# Mutating an antibody Fv against a Nitrosotalea UspA domain protein

The starting design is an antibody Fv whose heavy chain (HC) and light chain (LC) sit against a UspA domain protein from Nitrosotalea. All structures and binding outcomes here are computed; none is measured.

Target: MFKHIFVPYDGSNYSKHAFQVALEIATKFGSKITLVTCLFRPPEDESFYISEHIKNMDSLKNNAIIDLARLQEIAKVNKISADVHVMSCNSAVEALTTFANSNKVDLIVMGTRGNTGFKPLLLGSVSIGVSQHATCPILLVK

Starting design: VH: EVKLEESGGGLVQPGGSMKLSCAASGFVFSNQYMDWVRQSPEKGLEWVAEIRTETDNYATNYAESVKGRFTISRDDSRSVVYLQMNNLKPEDTGIYYCTGQSFNYWGQGTTLTVSS VL: DIVLTQSPASLAVSLGQRATISCRASESLNSYGLFGFNWFQQKAGQPPKFLIYAVSNLASGVPARFSGSGSGTDFSLIIHPVEEDDTAVYFCQQSEEDTWTFGGGTKLEIK

A model of the two together, with the target as the first chain:
Amino acid sequence: MFKHIFVPYDGSNYSKHAFQVALEIATKFGSKITLVTCLFRPPEDESFYISEHIKNMDSLKNNAIIDLARLQEIAKVNKISADVHVMSCNSAVEALTTFANSNKVDLIVMGTRGNTGFKPLLLGSVSIGVSQHATCPILLVK
Amino acid sequence: EVKLEESGGGLVQPGGSMKLSCAASGFVFSNQYMDWVRQSPEKGLEWVAEIRTETDNYATNYAESVKGRFTISRDDSRSVVYLQMNNLKPEDTGIYYCTGQSFNYWGQGTTLTVSS
Amino acid sequence: DIVLTQSPASLAVSLGQRATISCRASESLNSYGLFGFNWFQQKAGQPPKFLIYAVSNLASGVPARFSGSGSGTDFSLIIHPVEEDDTAVYFCQQSEEDTWTFGGGTKLEIK
């Protein structure tokens, strides 16, 4: 049970907390962890808020790689095997769900919200979508 | 339940060799980094070696005091970790523990004595 | 390598009182090293048992009378109130640069 934990990560405090929870679970169950960051590519005619966050895809990719490497080091000092991936995504829900199913993930641990920081909502759109389409247990961390 | 059982300790002369084994059960062995830690009255607890998983290309790390003399290895199909110890010295004397699952589980240890 | 120096080497504390065990690192631990700074308890005739991880987090089943704190070079384990079951040797441990080092141990006895 919980041999392979999947942690979607977007740099938000929610996803950082989700990673910490995943580490505690992995320590208790002897799990390995896979961390994934999706980088969105907005539709070509959608420029306002999404384009401001994705001015330079190379810069965003480099930042994601650096962040994931830091988390991987934290896992290693705790004797937990952690694999890391950065993906270009049209749909985070589809990419994360497909990745989890293809890699025999048996628990998803993710934040209730992402980088948008829309505090009145209890769940962000990605966490709702992954919850609806995942075929394994999911743990939402606030 | 998780079990770690060390074996292969004993009395050996300086300059000799010995191979320790650790049989593991009750967890997904292939997911776990595995370590050897030794303990003596003179030095207390001393980490010896680590072997990582297939995802990490079975990378190994050694304490400086044993580099070049000790080799850690694993057999995932049999759930066993080994420690090959060559050119043994009196200061290698101690209880050798196998440990896993992020140091949460330890075996009972096997005693190595290096003495004339 | 980072050297961990524990003090005192032994400590005798009355039942119900506070025990404080110090661990000093020879170099300041970086942010990743703090996640790998731990405390272990070893009772006579037993292997070590995980007590505190990442400076201040209690391992599963460890009672709330144990606490850890620290940063930089200075770390502490506090036991309050001390109970008879706490008679043991306590070790600090750090994980930095793919090496793992232990402190020399502190023996706690109940007066």

Numbering runs sequentially along each chain. The HC loops cover target Lys3, the Thr27–Lys32 stretch, and the Lys79–Ser81 loop with the strand that follows. The LC lies mainly along the target helix bearing Glu73, Ile74 and Val77. Each variant is made from, and compared with, the best design so far, called the incumbent.

## HC S102K and LC Y53I

HC Ser102 hydrogen-bonds to the backbone of target Asn78, and the framework residue LC Tyr53 to target Glu24. Replacing both brings a large predicted loss, with no reliable pose. Lysine may be too long here, and isoleucine's side chain cannot hydrogen-bond, but their effects are inseparable.

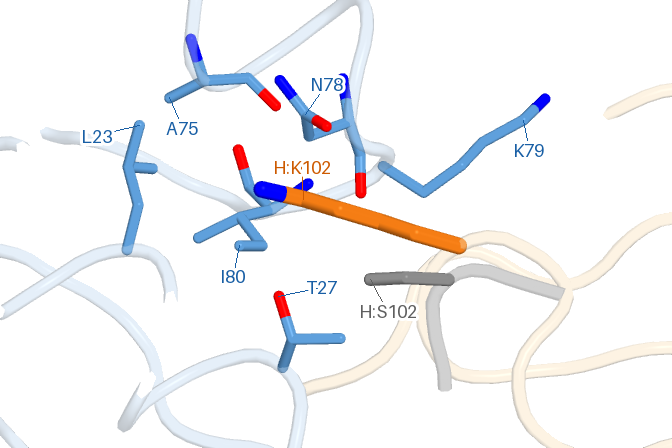
HC S102K overlaid on the earlier pose near target Thr27 and Asn78, with the old side chain gray, the new orange and the target blue. Only one of the repeated predictions is pictured each time, with dashes for its possible hydrogen bonds; only those that persist from model to model count as bonds in the text.

## HC T55M

HC Thr55, in CDR-H2, rests against target Asp83. The methionine variant is predicted to bind more tightly and becomes the incumbent. Met55 reaches target Lys32, Ser81 and Ala82 as well as Asp83, suggesting that its long, flexible side chain covers strand surface beyond threonine's reach.

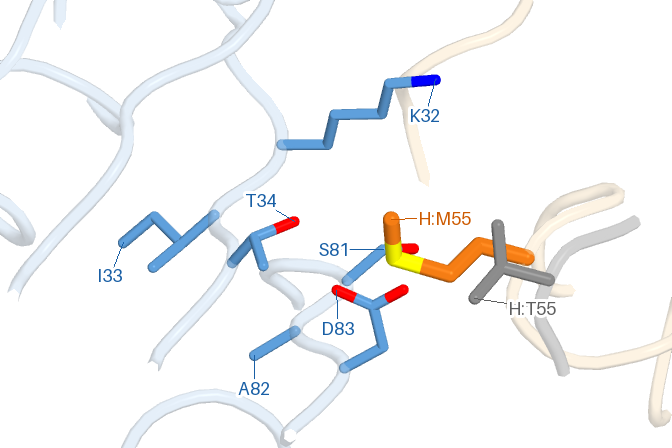
HC T55M beside target Lys32, Ser81, Ala82 and Asp83.

## HC R52E and HC Q101T

HC Arg52 lies against target Lys76 despite their like charges, while HC Gln101 hydrogen-bonds to the backbone of target Thr27 and Lys28. Together these mutations are predicted to diminish binding greatly. Glu52 only grazes Lys76, forming no salt bridge, and Thr101 loses the backbone bonds. Both replacements may simply be too short.

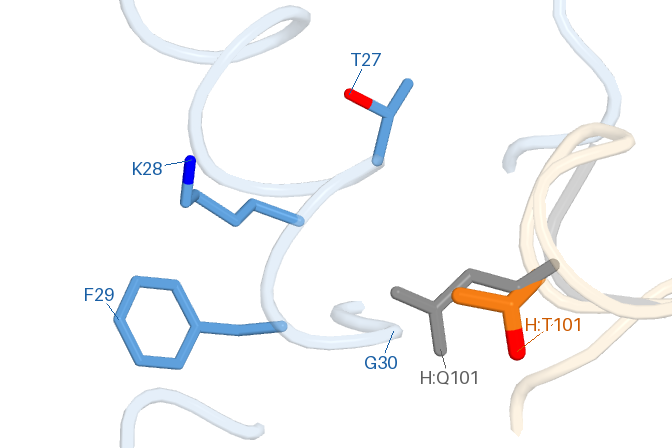
HC Q101T beside target Thr27 through Gly30.

## HC V28T

HC Val28 leans on target Lys3. Threonine leaves predicted binding essentially unchanged, so valine stays. Thr28 merely brushes target Lys3 and Gly30, which suggests that this contact contributes little.

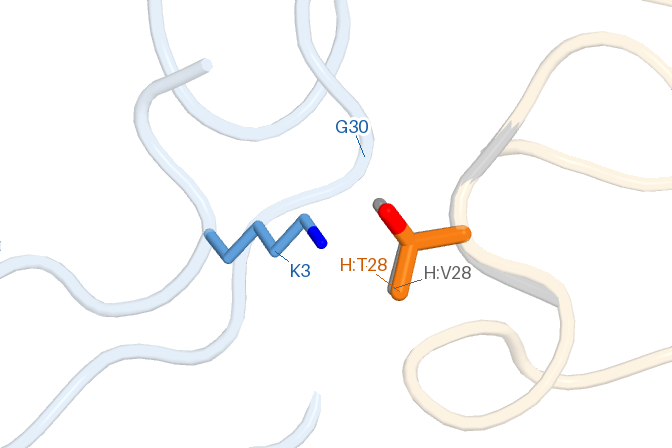
HC V28T beside target Lys3 and Gly30.

## HC D35W and LC F35S

HC Asp35 forms a salt bridge with target Lys79, and LC Phe35 contacts target Ile74. The variant is predicted to bind far more weakly and has no dependable pose. Tryptophan puts bulk where a charge was, while serine gives up hydrophobic contact; either could be responsible.

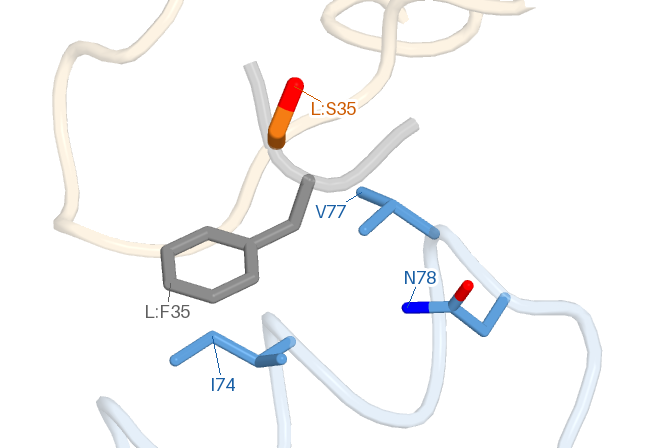
LC F35S overlaid on the earlier pose near target Ile74, Val77 and Asn78.

## HC T53Q and HC M55S

HC Thr53 hydrogen-bonds to target Ser81, and HC Met55 spreads over the adjoining strands. The result is a large predicted loss, and the complex cannot be placed with confidence. Serine probably forfeits methionine's coverage, although the longer Gln53 may also fit poorly.

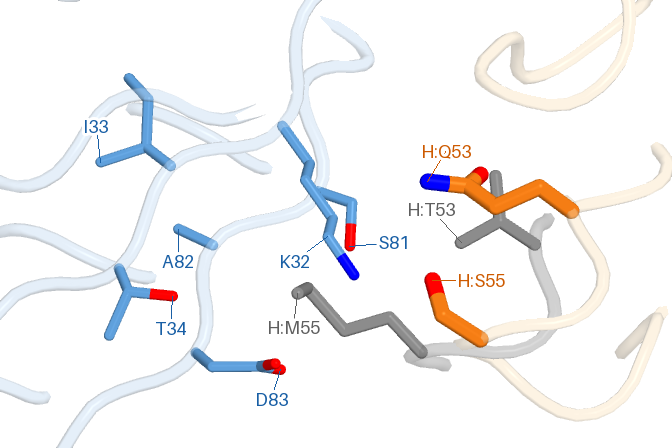
HC M55S and T53Q near target Lys32 and Ser81 through Asp83.

## HC D35Y and HC Q101L

HC Asp35 pairs with target Lys79, and HC Gln101 bonds to the backbone of target Thr27 and Lys28. Changing both is predicted to diminish binding sharply, leaving the pose uncertain. Tyrosine lacks the charge and leucine lacks the amide, so two polar anchors plausibly disappear together.

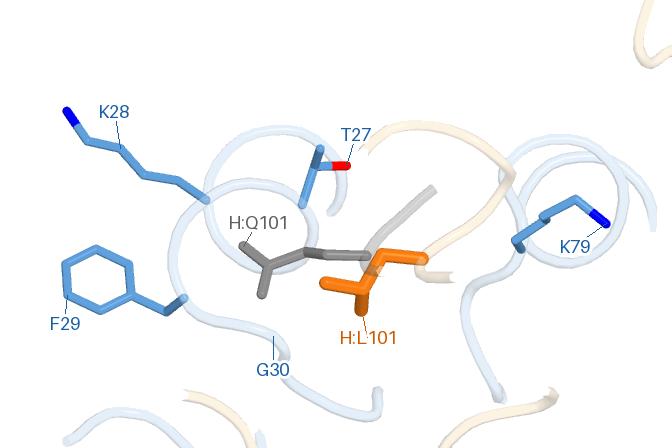
HC Q101L overlaid on the earlier pose near target Thr27 through Gly30.

## HC F103Y

HC Phe103, in CDR-H3, lies against target Lys79. Tyrosine is predicted to bind about equally well, and the incumbent stands. The ring keeps its Lys79 contact, and the added hydroxyl appears to be tolerated without helping.

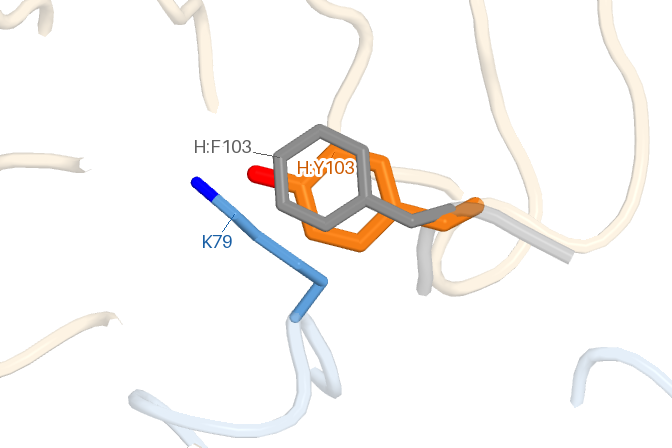
HC F103Y beside target Lys79.

## HC Y33R

HC Tyr33 spans target Lys79, Ile80 and Ser81. Arginine alone produces a large predicted loss, with no credible pose. It likely suffers both from lacking a broad aromatic face and from bringing positive charge near target lysines.

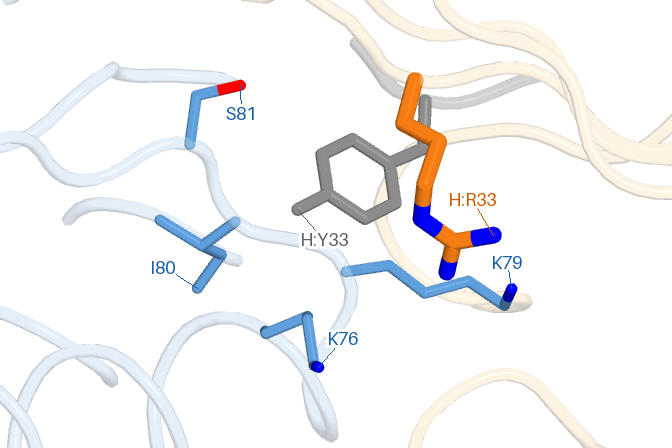
HC Y33R overlaid on the earlier pose near target Lys76 and Lys79 through Ser81.

## HC N31D and HC F103S

HC Asn31 hydrogen-bonds to the backbone of target Lys3 and Gly30, while HC Phe103 flanks target Lys79. This pair is predicted to bind much more weakly, and its placement is unresolved. Aspartate cannot donate hydrogen bonds as asparagine does, and serine lacks the ring, so both changes are suspect.

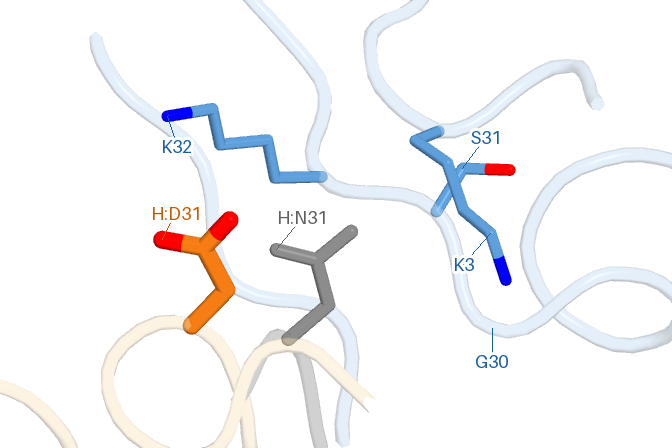
HC N31D near target Lys3 and Gly30 through Lys32.

## HC D35Y and HC F103N

HC Asp35 and HC Phe103 both contact target Lys79. Mutating them together gives a large predicted loss and no trustworthy pose. The lysine presumably loses both a countercharge for its tip and a nonpolar neighbor for its stem.

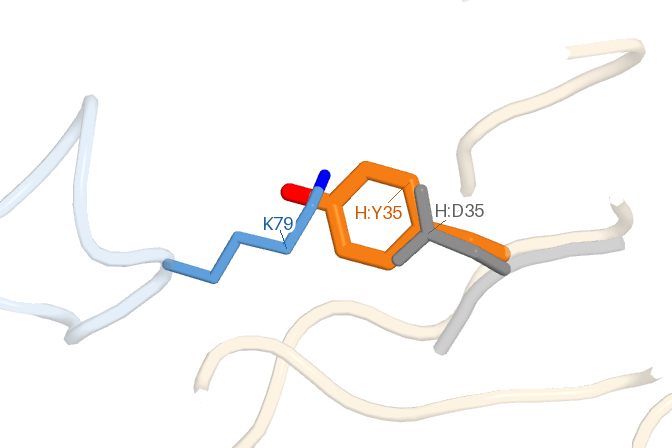
HC D35Y overlaid on the earlier pose near target Lys79.

## LC Y32H and LC D98N

LC Tyr32 rests on target Arg70, Glu73 and Ile74; in the incumbent, LC Asp98 forms a salt bridge with target Lys76. The pair is predicted to boost binding and is carried forward. His32 makes no lasting contact, Asn98 hydrogen-bonds to target Glu73, and HC Asp56 takes over pairing with Lys76. Removing a negative charge near Glu73 may help, though neither mutation is tested alone.

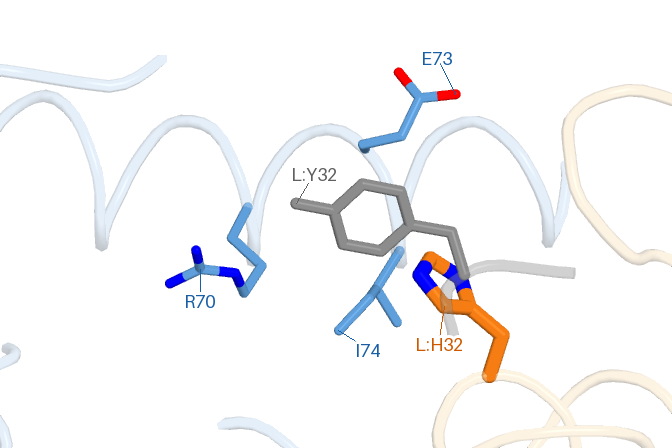
LC Y32H beside target Arg70, Glu73 and Ile74.

## HC D35N

This mutation replaces HC Asp35, the salt-bridge partner of target Lys79, with its neutral amide. The predicted loss is large, and no convincing pose emerges. Because size hardly changes, the charge itself seems essential, consistent with the losses in variants carrying tryptophan or tyrosine here.

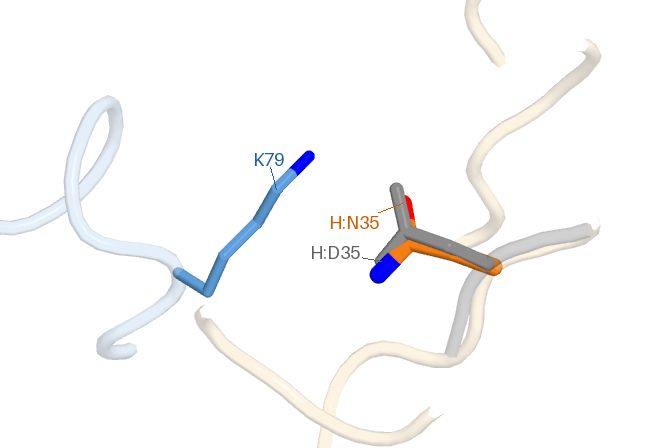
HC D35N overlaid on the earlier pose near target Lys79.

## LC E97V and LC W100E

LC Glu97 has no stable target contact, whereas LC Trp100 touches target Val77 and Lys79 and bonds to the Val77 backbone. The variant shows a predicted gain and takes over as incumbent. Val97 nestles against target Glu73 and Lys76, and Glu100 forms a salt bridge with Lys79, while HC Asp56 releases Lys76. The new helix contact, the added charge pairing, or both could explain the gain.

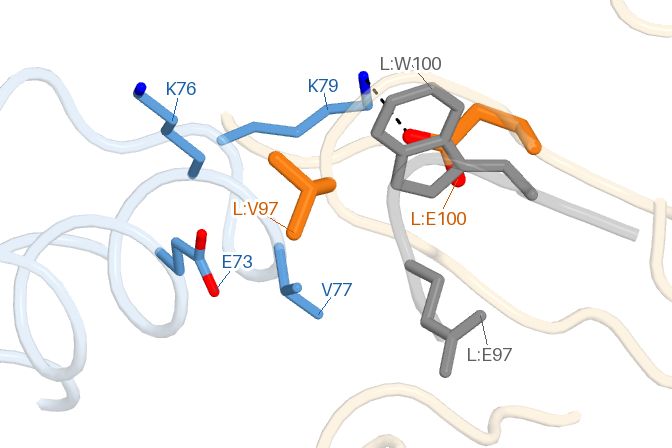
LC W100E and E97V beside target Glu73, Lys76, Val77 and Lys79.

## HC E50Q and HC Q101N

HC Glu50 pairs with target Lys79, and HC Gln101 bonds to the backbone of target Thr27 and Lys28. These substitutions are predicted to diminish binding and are dropped. Gln50 scarcely meets Lys79, HC Asp35 also loses its salt bridge, and Asn101 bonds only to Thr27. Lost charge and shorter reach may both contribute.

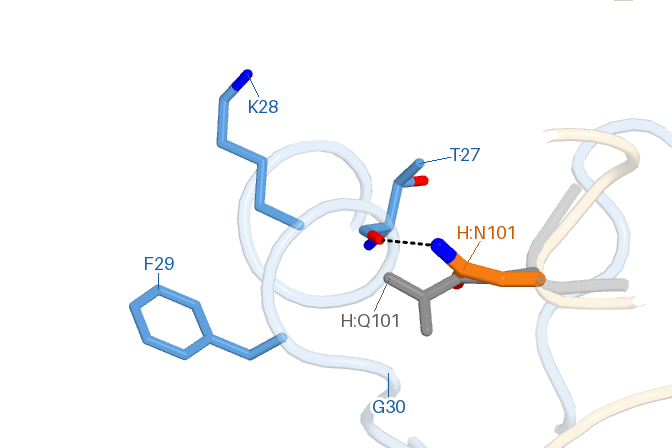
HC Q101N beside target Thr27 through Gly30.

## HC Q32S and LC Y53R

HC Gln32 hydrogen-bonds to the backbone of target Gly30, while LC Tyr53 now only skims target Glu24. The variant is predicted to bind more tightly and replaces the incumbent. Ser32 has no persistent contact, but Arg53 and HC Ser102 settle against target Thr27, and HC Asn104 bonds to its backbone. A closer fit around Thr27 is the likely benefit, though it cannot be assigned to either mutation.

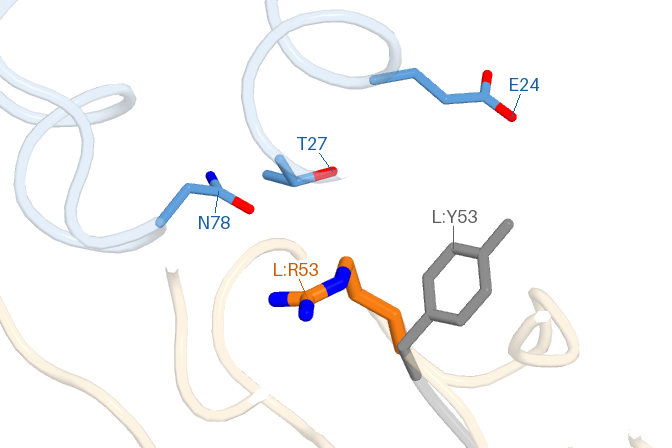
LC Y53R beside target Glu24, Thr27 and Asn78.

## HC Y33N and LC E96V

HC Tyr33 covers target Lys79 through Ser81 and bonds to the Ile80 backbone; LC Glu96 makes only marginal contact with target Val77. Binding is predicted to be far weaker, with no well-defined pose. Losing the ring would fit the Y33R result, but Val96 may share responsibility.

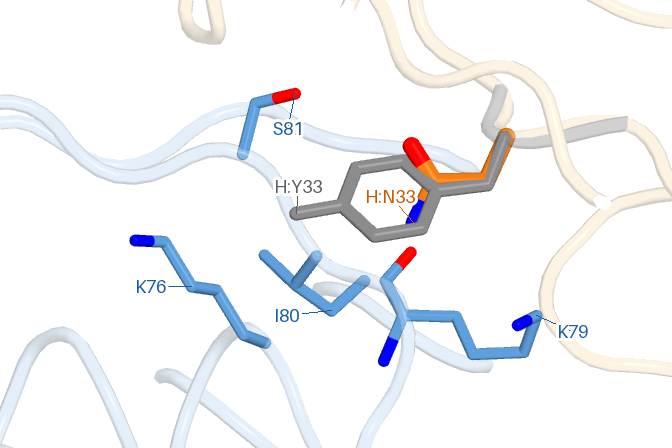
HC Y33N overlaid on the earlier pose near target Lys76 and Lys79 through Ser81.

## The resulting design

The best design carries HC Q32S and T55M with LC Y32H, Y53R, E97V, D98N and W100E. It has a confidently modelled interface and is predicted to bind far more tightly than the start.

Final design: VH: EVKLEESGGGLVQPGGSMKLSCAASGFVFSNSYMDWVRQSPEKGLEWVAEIRTEMDNYATNYAESVKGRFTISRDDSRSVVYLQMNNLKPEDTGIYYCTGQSFNYWGQGTTLTVSS VL: DIVLTQSPASLAVSLGQRATISCRASESLNSHGLFGFNWFQQKAGQPPKFLIRAVSNLASGVPARFSGSGSGTDFSLIIHPVEEDDTAVYFCQQSEVNTETFGGGTKLEIK

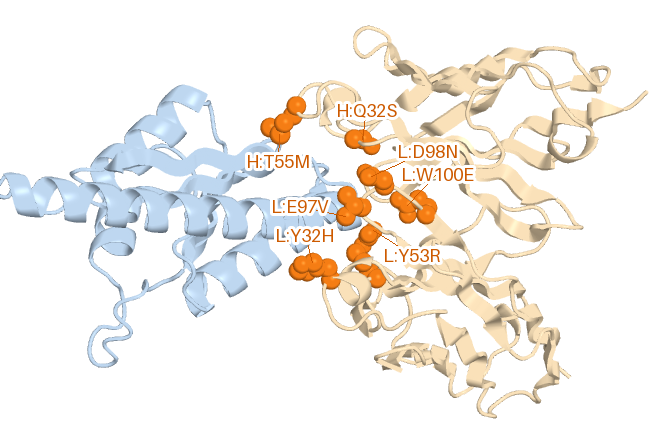
The final complex, with the target pale blue, the binder pale orange and the mutated side chains as orange spheres.

## What this target wants from a binder

The predictions favor surrounding target Lys79 with carboxylates, at HC Asp35, HC Glu50 and LC Glu100, and with aromatic rings, at HC Tyr33 and HC 103, where phenylalanine or tyrosine serves. Asp35 and Tyr33 have the firmest support, from single mutations, as does the long, nonpolar HC Met55 over the target strands.

Paired mutations give more tentative guidance. They favor keeping the amides of HC Asn31 and Gln101 for the target backbone, and the small hydroxyl-bearing HC Thr53 and Ser102 for target Ser81 and Asn78. They also favor neutral residues at LC 97 and 98 near target Glu73, and LC Arg53 against target Thr27.

The changes to avoid, by these predictions, are neutralizing the acids around target Lys79, placing positive charge at HC 33, and probably shortening HC 55 or 101 or removing the ring at HC 103.